Q: What is the target, and where does the binder sit?

A: It is an EF-hand domain-containing protein from aphid secondary symbionts, possibly just one domain of it. The binder, a nanobody, covers a site built from strands, helices and loops. All structures and all verdicts on binding here are computed, not measured.

Q: Here is the target: MIVIIYHLNAKNNINKLKGHNLSYNENTRQVIIDGCFVLTSFRQESLNCSLFQYLNKNRDRKLSYDELNDAVFKGRHVELNKVVDAMGFRGDLKRILFSFDTNSITFHPEKLNQVNNLIRLN

And the starting nanobody, numbered sequentially: QVQLVESGGGLVQPGGSLRLSCAASGFPFSSYEMSWVRQAPGEGFEWVSSISRNGETYDGDSAKGRFTTSRDDAKNTLYLQMSNLQPEDTGVYYCATSIGGGRGRYLFSWGQGTQVTVSS

Predicted structure:
């Protein structure tokens, strides 16, 4: 595969026209970027699958550990920062999609549309 | 904020070797996949290689058999060992934060690059 990358110096506006989105396919349990890049897949009936579904249903709202425990964890001990990595949200994508404070998490996938320095290699 | 600084470029003769370094700061380096890309004068960018959080490497066609990518998480440093360099390897080499999958890879941040020139 030949890979083409654009340099983002004085032409940052070119990449600003390439909005990015995150979607979830419930049939395949896949999180997909821009309709074609599979970021991660969840096992059926797993904690990670249940957690993502809850986060995705409650976008942009700060979710406390207590709420997540009642809805998803059901008494299992979960470290919010680590579980996001285990779900497959890693590197810069974790920083873009999630915010953490002392004992809560917010999932804000719409912020991916605001990233103007993201380049996709095909 | 993410900062990446490439170094180790220079002028070499065909068949020569260079070791590039990328000093990283402002993010948890050990949790990131990292990539090397390059740009020849007047051309587009070319993916060279990537290395996952656990040290697995993925090589582009130009790198296979000649370049070795490594990381030192204790020093927050990415390396590219290049051997048997040829004039077509001439260009600016960038290190980048990236996320890869089966159908390509996204680049998020990159440095200013280091020049590699292969000429007799």
């Amino acid at each position: 595969m030949i890979v083409i990358i654009y340099h983002l110096n004085a032409k940052n506006n070119i990449n600003k026209l390439k909005g990015h989105n995150l979607s979830y396919n419930e049939n395949t349990r896949q999180v997909i970027i821009d309709g074609c890049f599979v970021l991660t897949s969840f096992r059926q009936e797993s904690l990670n699958c249940s957690l993502f579904q809850y986060l995705n249903k409650n976008r942009d709202r700060k979710l406390s550990y207590d709420e997540l425990n009642d809805a998803v964890f059901k008494g299992r001990h979960v470290e919010l920062n680590k579980v996001v990595d285990a779900m497959g949200f890693r590197g810069d994508l974790k920083r873009i999609l999630f915010s953490f404070d002392t004992n809560s998490i917010t999932f804000h996938p719409e912020k991916l549309n605001q990233v103007n320095n993201l380049i996709r290699l095909n | 904020q993410v900062q990446l600084v490439e170094s180790g470029g220079g002028l070499v003769q065909p068949g020569g070797s260079l070791r590039l370094s990328c000093a990283a700061s402002g993010f948890p380096f050990s949790s990131y996949e990292m990539s090397w890309v390059r740009q020849a004068p007047g051309e587009g960018f070319e993916w060279v290689s990537s290395i996952s959080r656990n040290g697995e490497t993925y090589d582009g066609d130009s790198a296979k058999g000649r370049f070795t990518t490594s990381r030192d998480d204790a020093k927050n440093t990415l390396y590219l060992q290049m051997s048997n360099l040829q004039p077509e390897d001439t260009g600016v080499y960038y290190c980048a934060t990236s996320i890869g999958g089966g159908r390509g890879r996204y680049l998020f941040s990159w440095g200013q690059g280091t020049q590699v020139t292969v000429s007799s």

The first step is F108Y, in CDR3. What does it do?

A: F108 rests against target D92, L93, I96 and L118, and its backbone hydrogen-bonds to N117. Tyrosine is predicted to diminish binding. No reliable pose emerges; the hydroxyl probably suits this largely nonpolar pocket poorly.

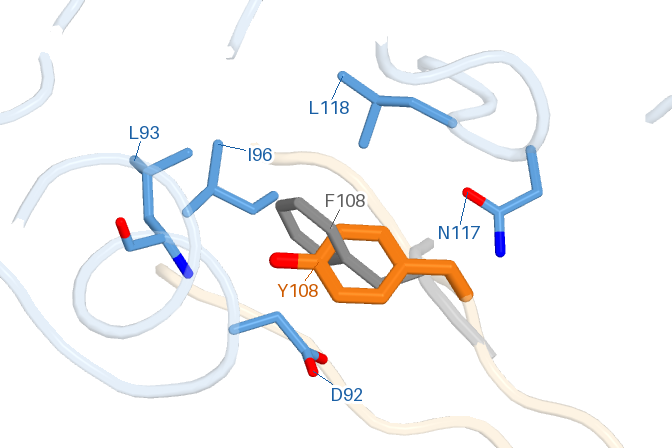
F108Y overlaid on the earlier pose near target L93, I96 and L118, with the old side chain gray, the new orange and target residues blue. Each close-up shows one of several predicted models, with close polar atoms joined by dashes; the text goes by what most predictions agree on, which may be fewer bonds.

Q: What about G100N, also in CDR3?

A: G100 hydrogen-bonds through its backbone to target R90. The mutation underperforms in silico. Its placement is uncertain, leaving the cause unclear.

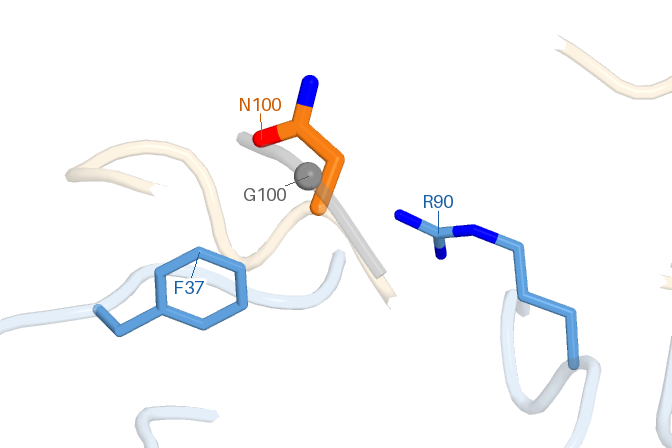
G100N overlaid on the earlier pose, beside target F37 and R90.

Q: And F108V?

A: This replaces the ring lying against target L93, I96 and L118, and is inferior by the score. There is no dependable pose, but valine is presumably too small to fill the pocket.

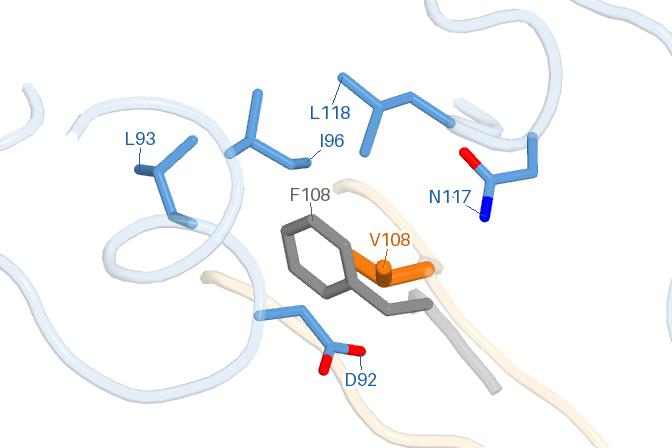
F108V with target L93, I96 and L118.

Q: How does Y32F+R103T fare?

A: Y32, in CDR1, lies against target G91 and D92 and hydrogen-bonds to R95; R103, in CDR3, only grazes target N122. The pair is predicted to boost binding and becomes the best design so far. F32 keeps the packing without the hydrogen bond, while T103 bonds to target R120 through backbone and side chain. Binder F45 gains target I119, and binder R53 leaves R90. The new bonds may help, but neither mutation is isolated.

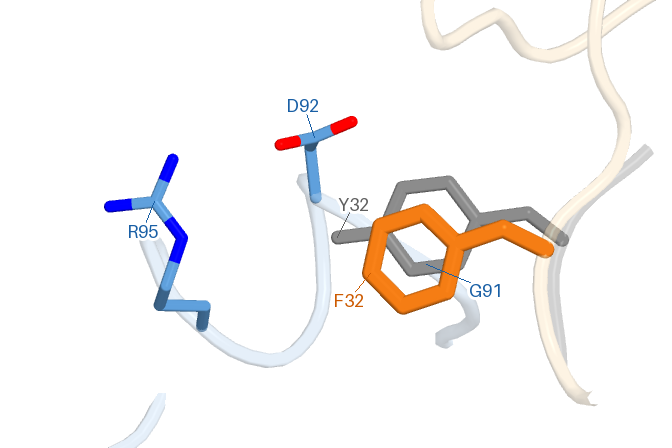
Y32F with target G91, D92 and R95.

Q: Building on that, R53Y+Y106Q?

A: R53, in CDR2, now has no stable contact. Y106, in CDR3, lies against target I33, F37, L118 and R120 and hydrogen-bonds to D34. This step is predicted to be severely damaging. No credible pose results; polar glutamine on a hydrophobic patch is one possible cause.

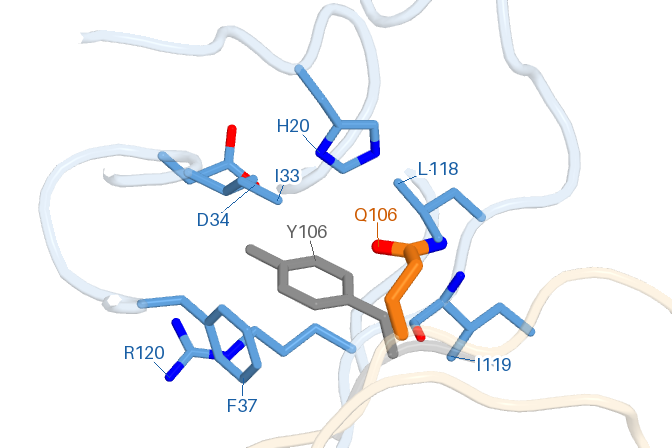
Y106Q overlaid on the earlier pose, near target I33, F37 and L118.

Q: And S98H+Y106N?

A: Besides replacing that same tyrosine, this changes CDR3's S98, which just brushes target D92. It is far inferior by the score, with no trustworthy pose. Asparagine may cover the patch poorly, or histidine may crowd the interface.

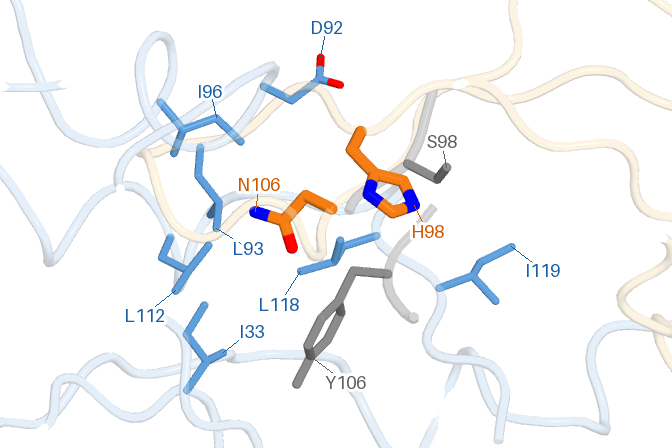
S98H+Y106N overlaid on the earlier pose, near target I33, D92 and L118.

Q: What happens with R53T+F108Q?

A: R53 lacks a steady partner, while F108 fills the pocket at target L93, I96 and L118. The pair underperforms badly in silico and cannot be placed reliably. Given the earlier changes at 108, I suspect the lost phenylalanine, though R53T may contribute.

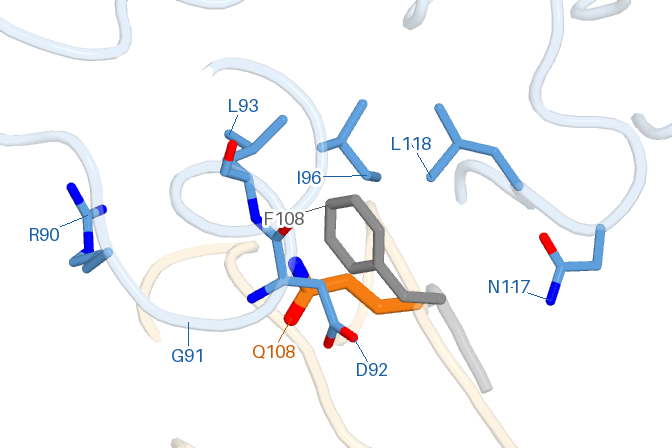
F108Q overlaid on the earlier pose, near target L93, I96 and L118.

Q: L107M, in CDR3?

A: L107 pairs its backbone with target I119 and leans on L121. Methionine is predicted to be tolerated, with essentially no change, so leucine stays. Both contacts persist, as might be expected of a similar nonpolar side chain. In the framework, W47 gains target L121 and W110 loses N117.

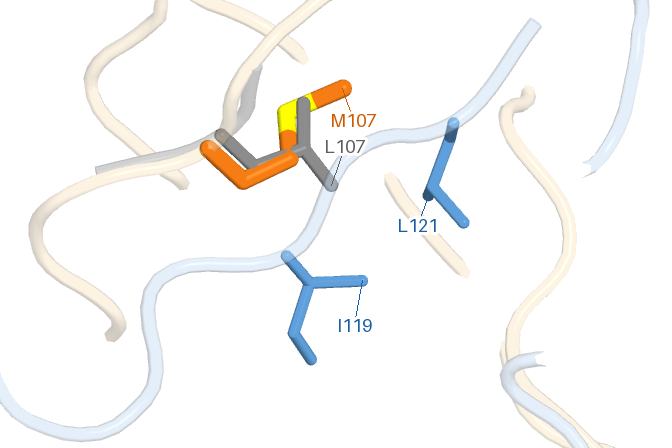
L107M with target I119 and L121.

Q: What about Y106L?

A: The tyrosine covers target I33, F37, L118 and R120 and bonds to D34. Leucine outperforms it in silico, giving the best design so far. L106 retains F37, L118 and R120 without the D34 bond, suggesting that nonpolar fit matters more here than a ring or hydroxyl.

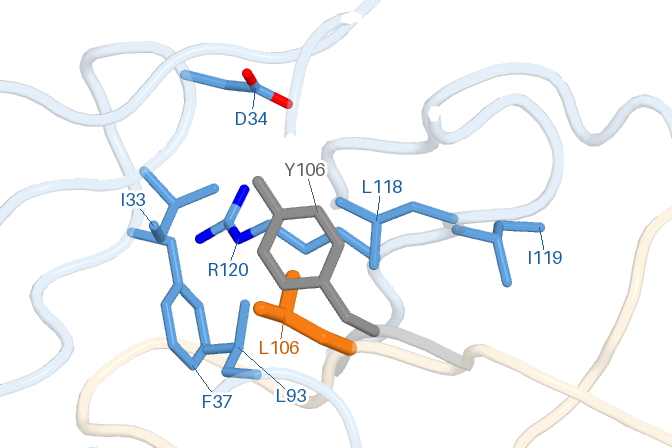
Y106L with target D34, F37, L118 and R120.

Q: From there, F32Y+L107G?

A: F32 contacts target G91, D92 and R95; L107 holds I119 and L121. Binding is predicted to diminish sharply, and no convincing pose remains. Tyrosine was compatible with the starting pose, so glycine is the likelier cause: it removes packing and may loosen the backbone pairing.

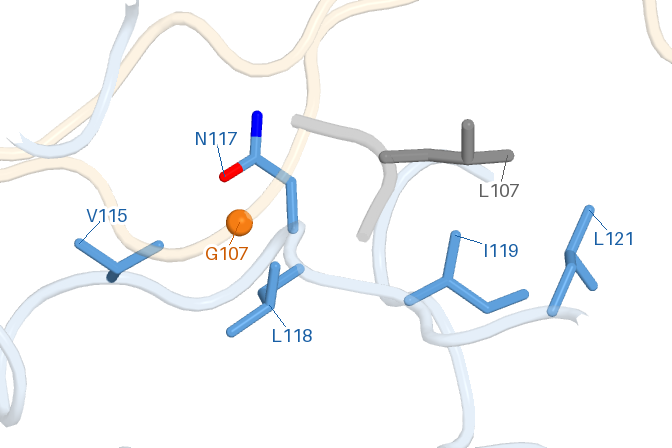
L107G overlaid on the earlier pose, beside target I119 and L121.

Q: And I99T, in CDR3?

A: I99 nestles against target R90 and L93. Threonine is inferior by the score. The pose shifts, T99 touches only L93, and binder F32 loses target R95. In this setting, the smaller side chain seems to give up useful packing.

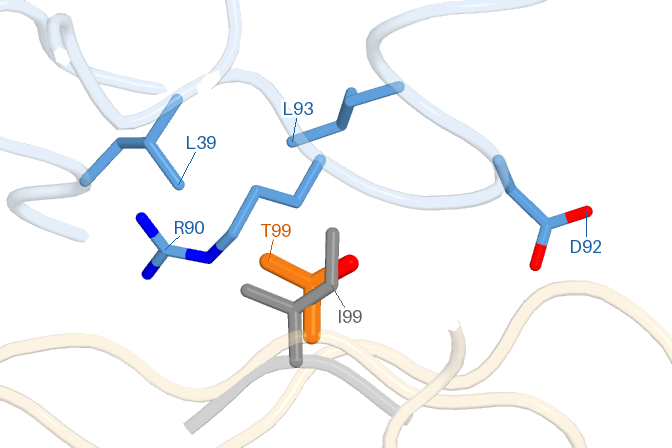
I99T with target R90 and L93.

Q: G102A, further along that loop?

A: G102 scarcely reaches target V38. Alanine is predicted to be advantageous and joins the best design so far. It touches V38 just as lightly, so contacts do not explain the gain; it may stiffen the loop.

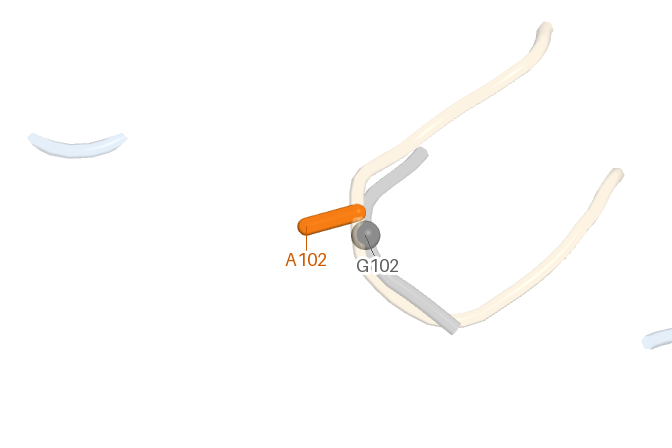
G102A, with no target residue close enough to draw.

Q: What does I99T+G100E do on that background?

A: I99 sits against target R90 and L93, and G100's backbone bonds to R90. The pair is superior by the score and is carried forward. T99 lies against R90 and hydrogen-bonds to its backbone, while E100 keeps the existing bond. Binder E33 gains a salt bridge to R90, binder A102 packs and pairs backbones with target V38, and binder L106 loses target I33. The loop apparently resettles, perhaps helped by negative charge near R90. Since I99T alone underperformed before A102 arrived, its effect seems to depend on its neighbors.

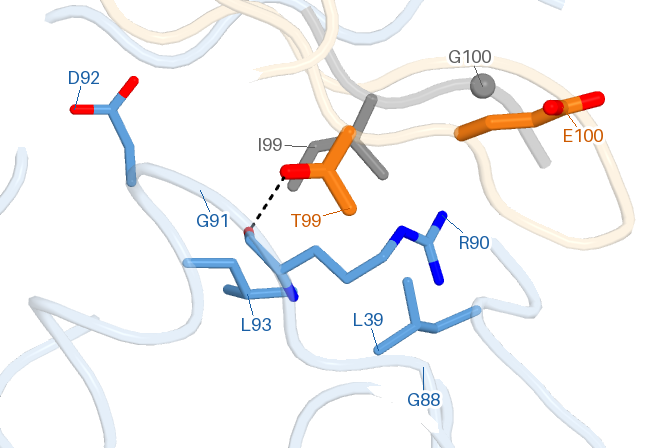
I99T+G100E with target R90, G91 and L93.

Q: And A102G+T103R, restoring both starting residues?

A: A102 now pairs backbones with target V38 and L39, T103 hydrogen-bonds to V38's backbone, and both pack against V38. The reversal is predicted to be highly damaging, with no reliable pose. Flexible glycine, bulky arginine or both could disrupt this pairing.

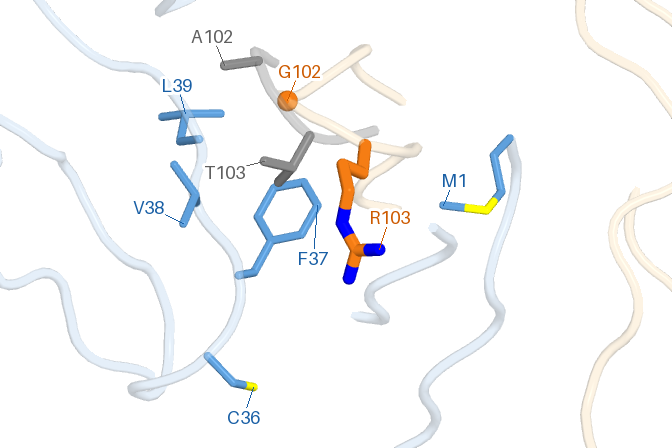
A102G+T103R with target F37, V38 and L39.

Q: What about F32E?

A: F32 lies across target G91, D92 and R95. Glutamate underperforms by a wide margin in silico. The pose is unresolved, but losing the ring and placing an acid beside D92 are plausible reasons.

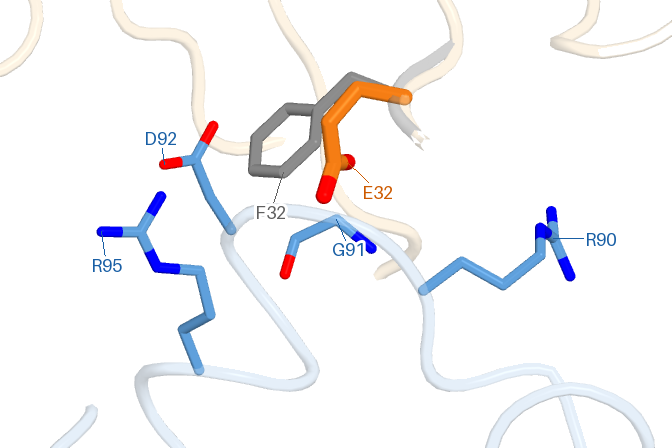
F32E overlaid on the earlier pose, near target G91, D92 and R95.

Q: F27W+L106G?

A: F27, in CDR1, hardly touches target R95, whereas L106 covers F37, L118 and R120. This is far inferior by the score and yields no dependable pose. Glycine would leave the hydrophobic patch bare, though tryptophan's bulk could also matter.

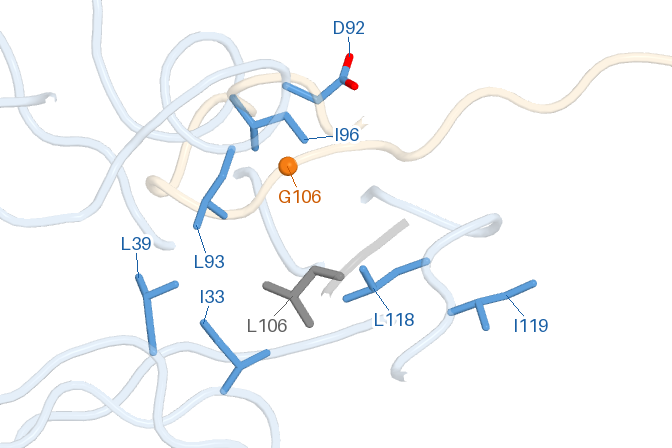
L106G overlaid on the earlier pose, near target I33 and L118.

Q: And F32M+G104S?

A: F32 rests on target G91, D92 and R95; G104, in CDR3, skims F37, L121 and N122. The pair is predicted to diminish binding greatly, leaving placement uncertain. Methionine lacks the flat ring, and serine may strain a turn that needs glycine.

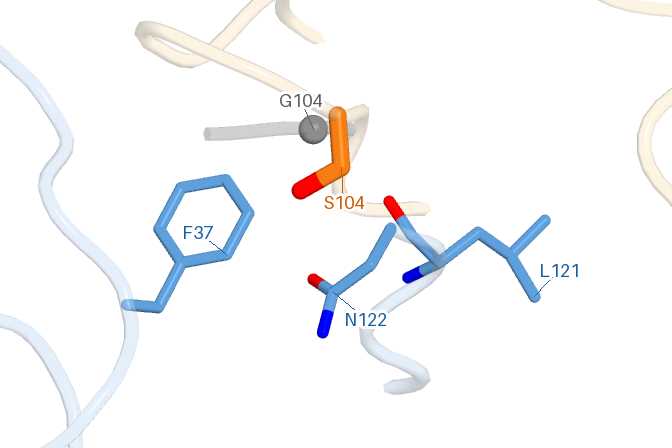
G104S overlaid on the earlier pose, near target F37, L121 and N122.

Q: Which design is best overall?

A: The one carrying Y32F+I99T+G100E+G102A+R103T+Y106L. It is far superior to the start by the score, and its interface is confidently predicted.

Its sequence is: QVQLVESGGGLVQPGGSLRLSCAASGFPFSSFEMSWVRQAPGEGFEWVSSISRNGETYDGDSAKGRFTTSRDDAKNTLYLQMSNLQPEDTGVYYCATSTEGATGRLLFSWGQGTQVTVSS

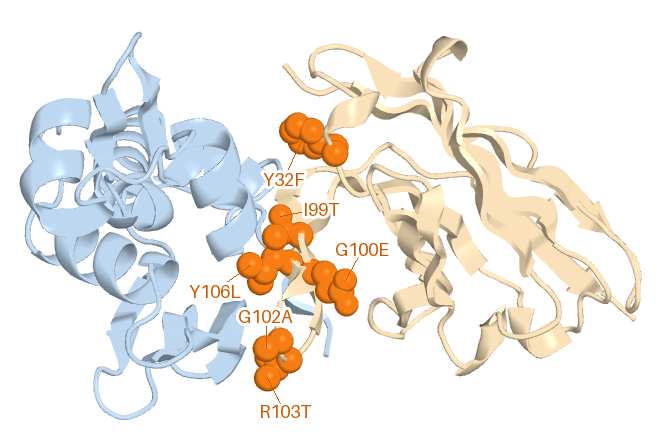
The final complex, target pale blue and binder pale orange, with side chains that differ from the start as orange spheres.

Q: So what does this target want from a binder?

A: The predictions favor a CDR3 that pairs backbones with target strands: binder A102 and T103 with the V38–L39 stretch, R105 with L121, and L107 with I119. Nonpolar side chains support this: phenylalanine at 108 in the L93, I96 and L118 pocket, leucine at 106 against F37, and leucine or methionine at 107.

They also favor an aromatic ring at binder position 32 over target G91, D92 and R95. Around target R90, they favor binder E33's salt bridge and T99 combined with E100 and A102. Binder T97 adds a hydrogen bond to target D92, and binder R53 a salt bridge to D85, despite lying near positively charged R90.

They argue against replacing F108, putting an acid at 32, or reverting 102 and 103 together. Amides at 106 and glycine at 106 or 107 also look unfavorable, though those appear only alongside other mutations.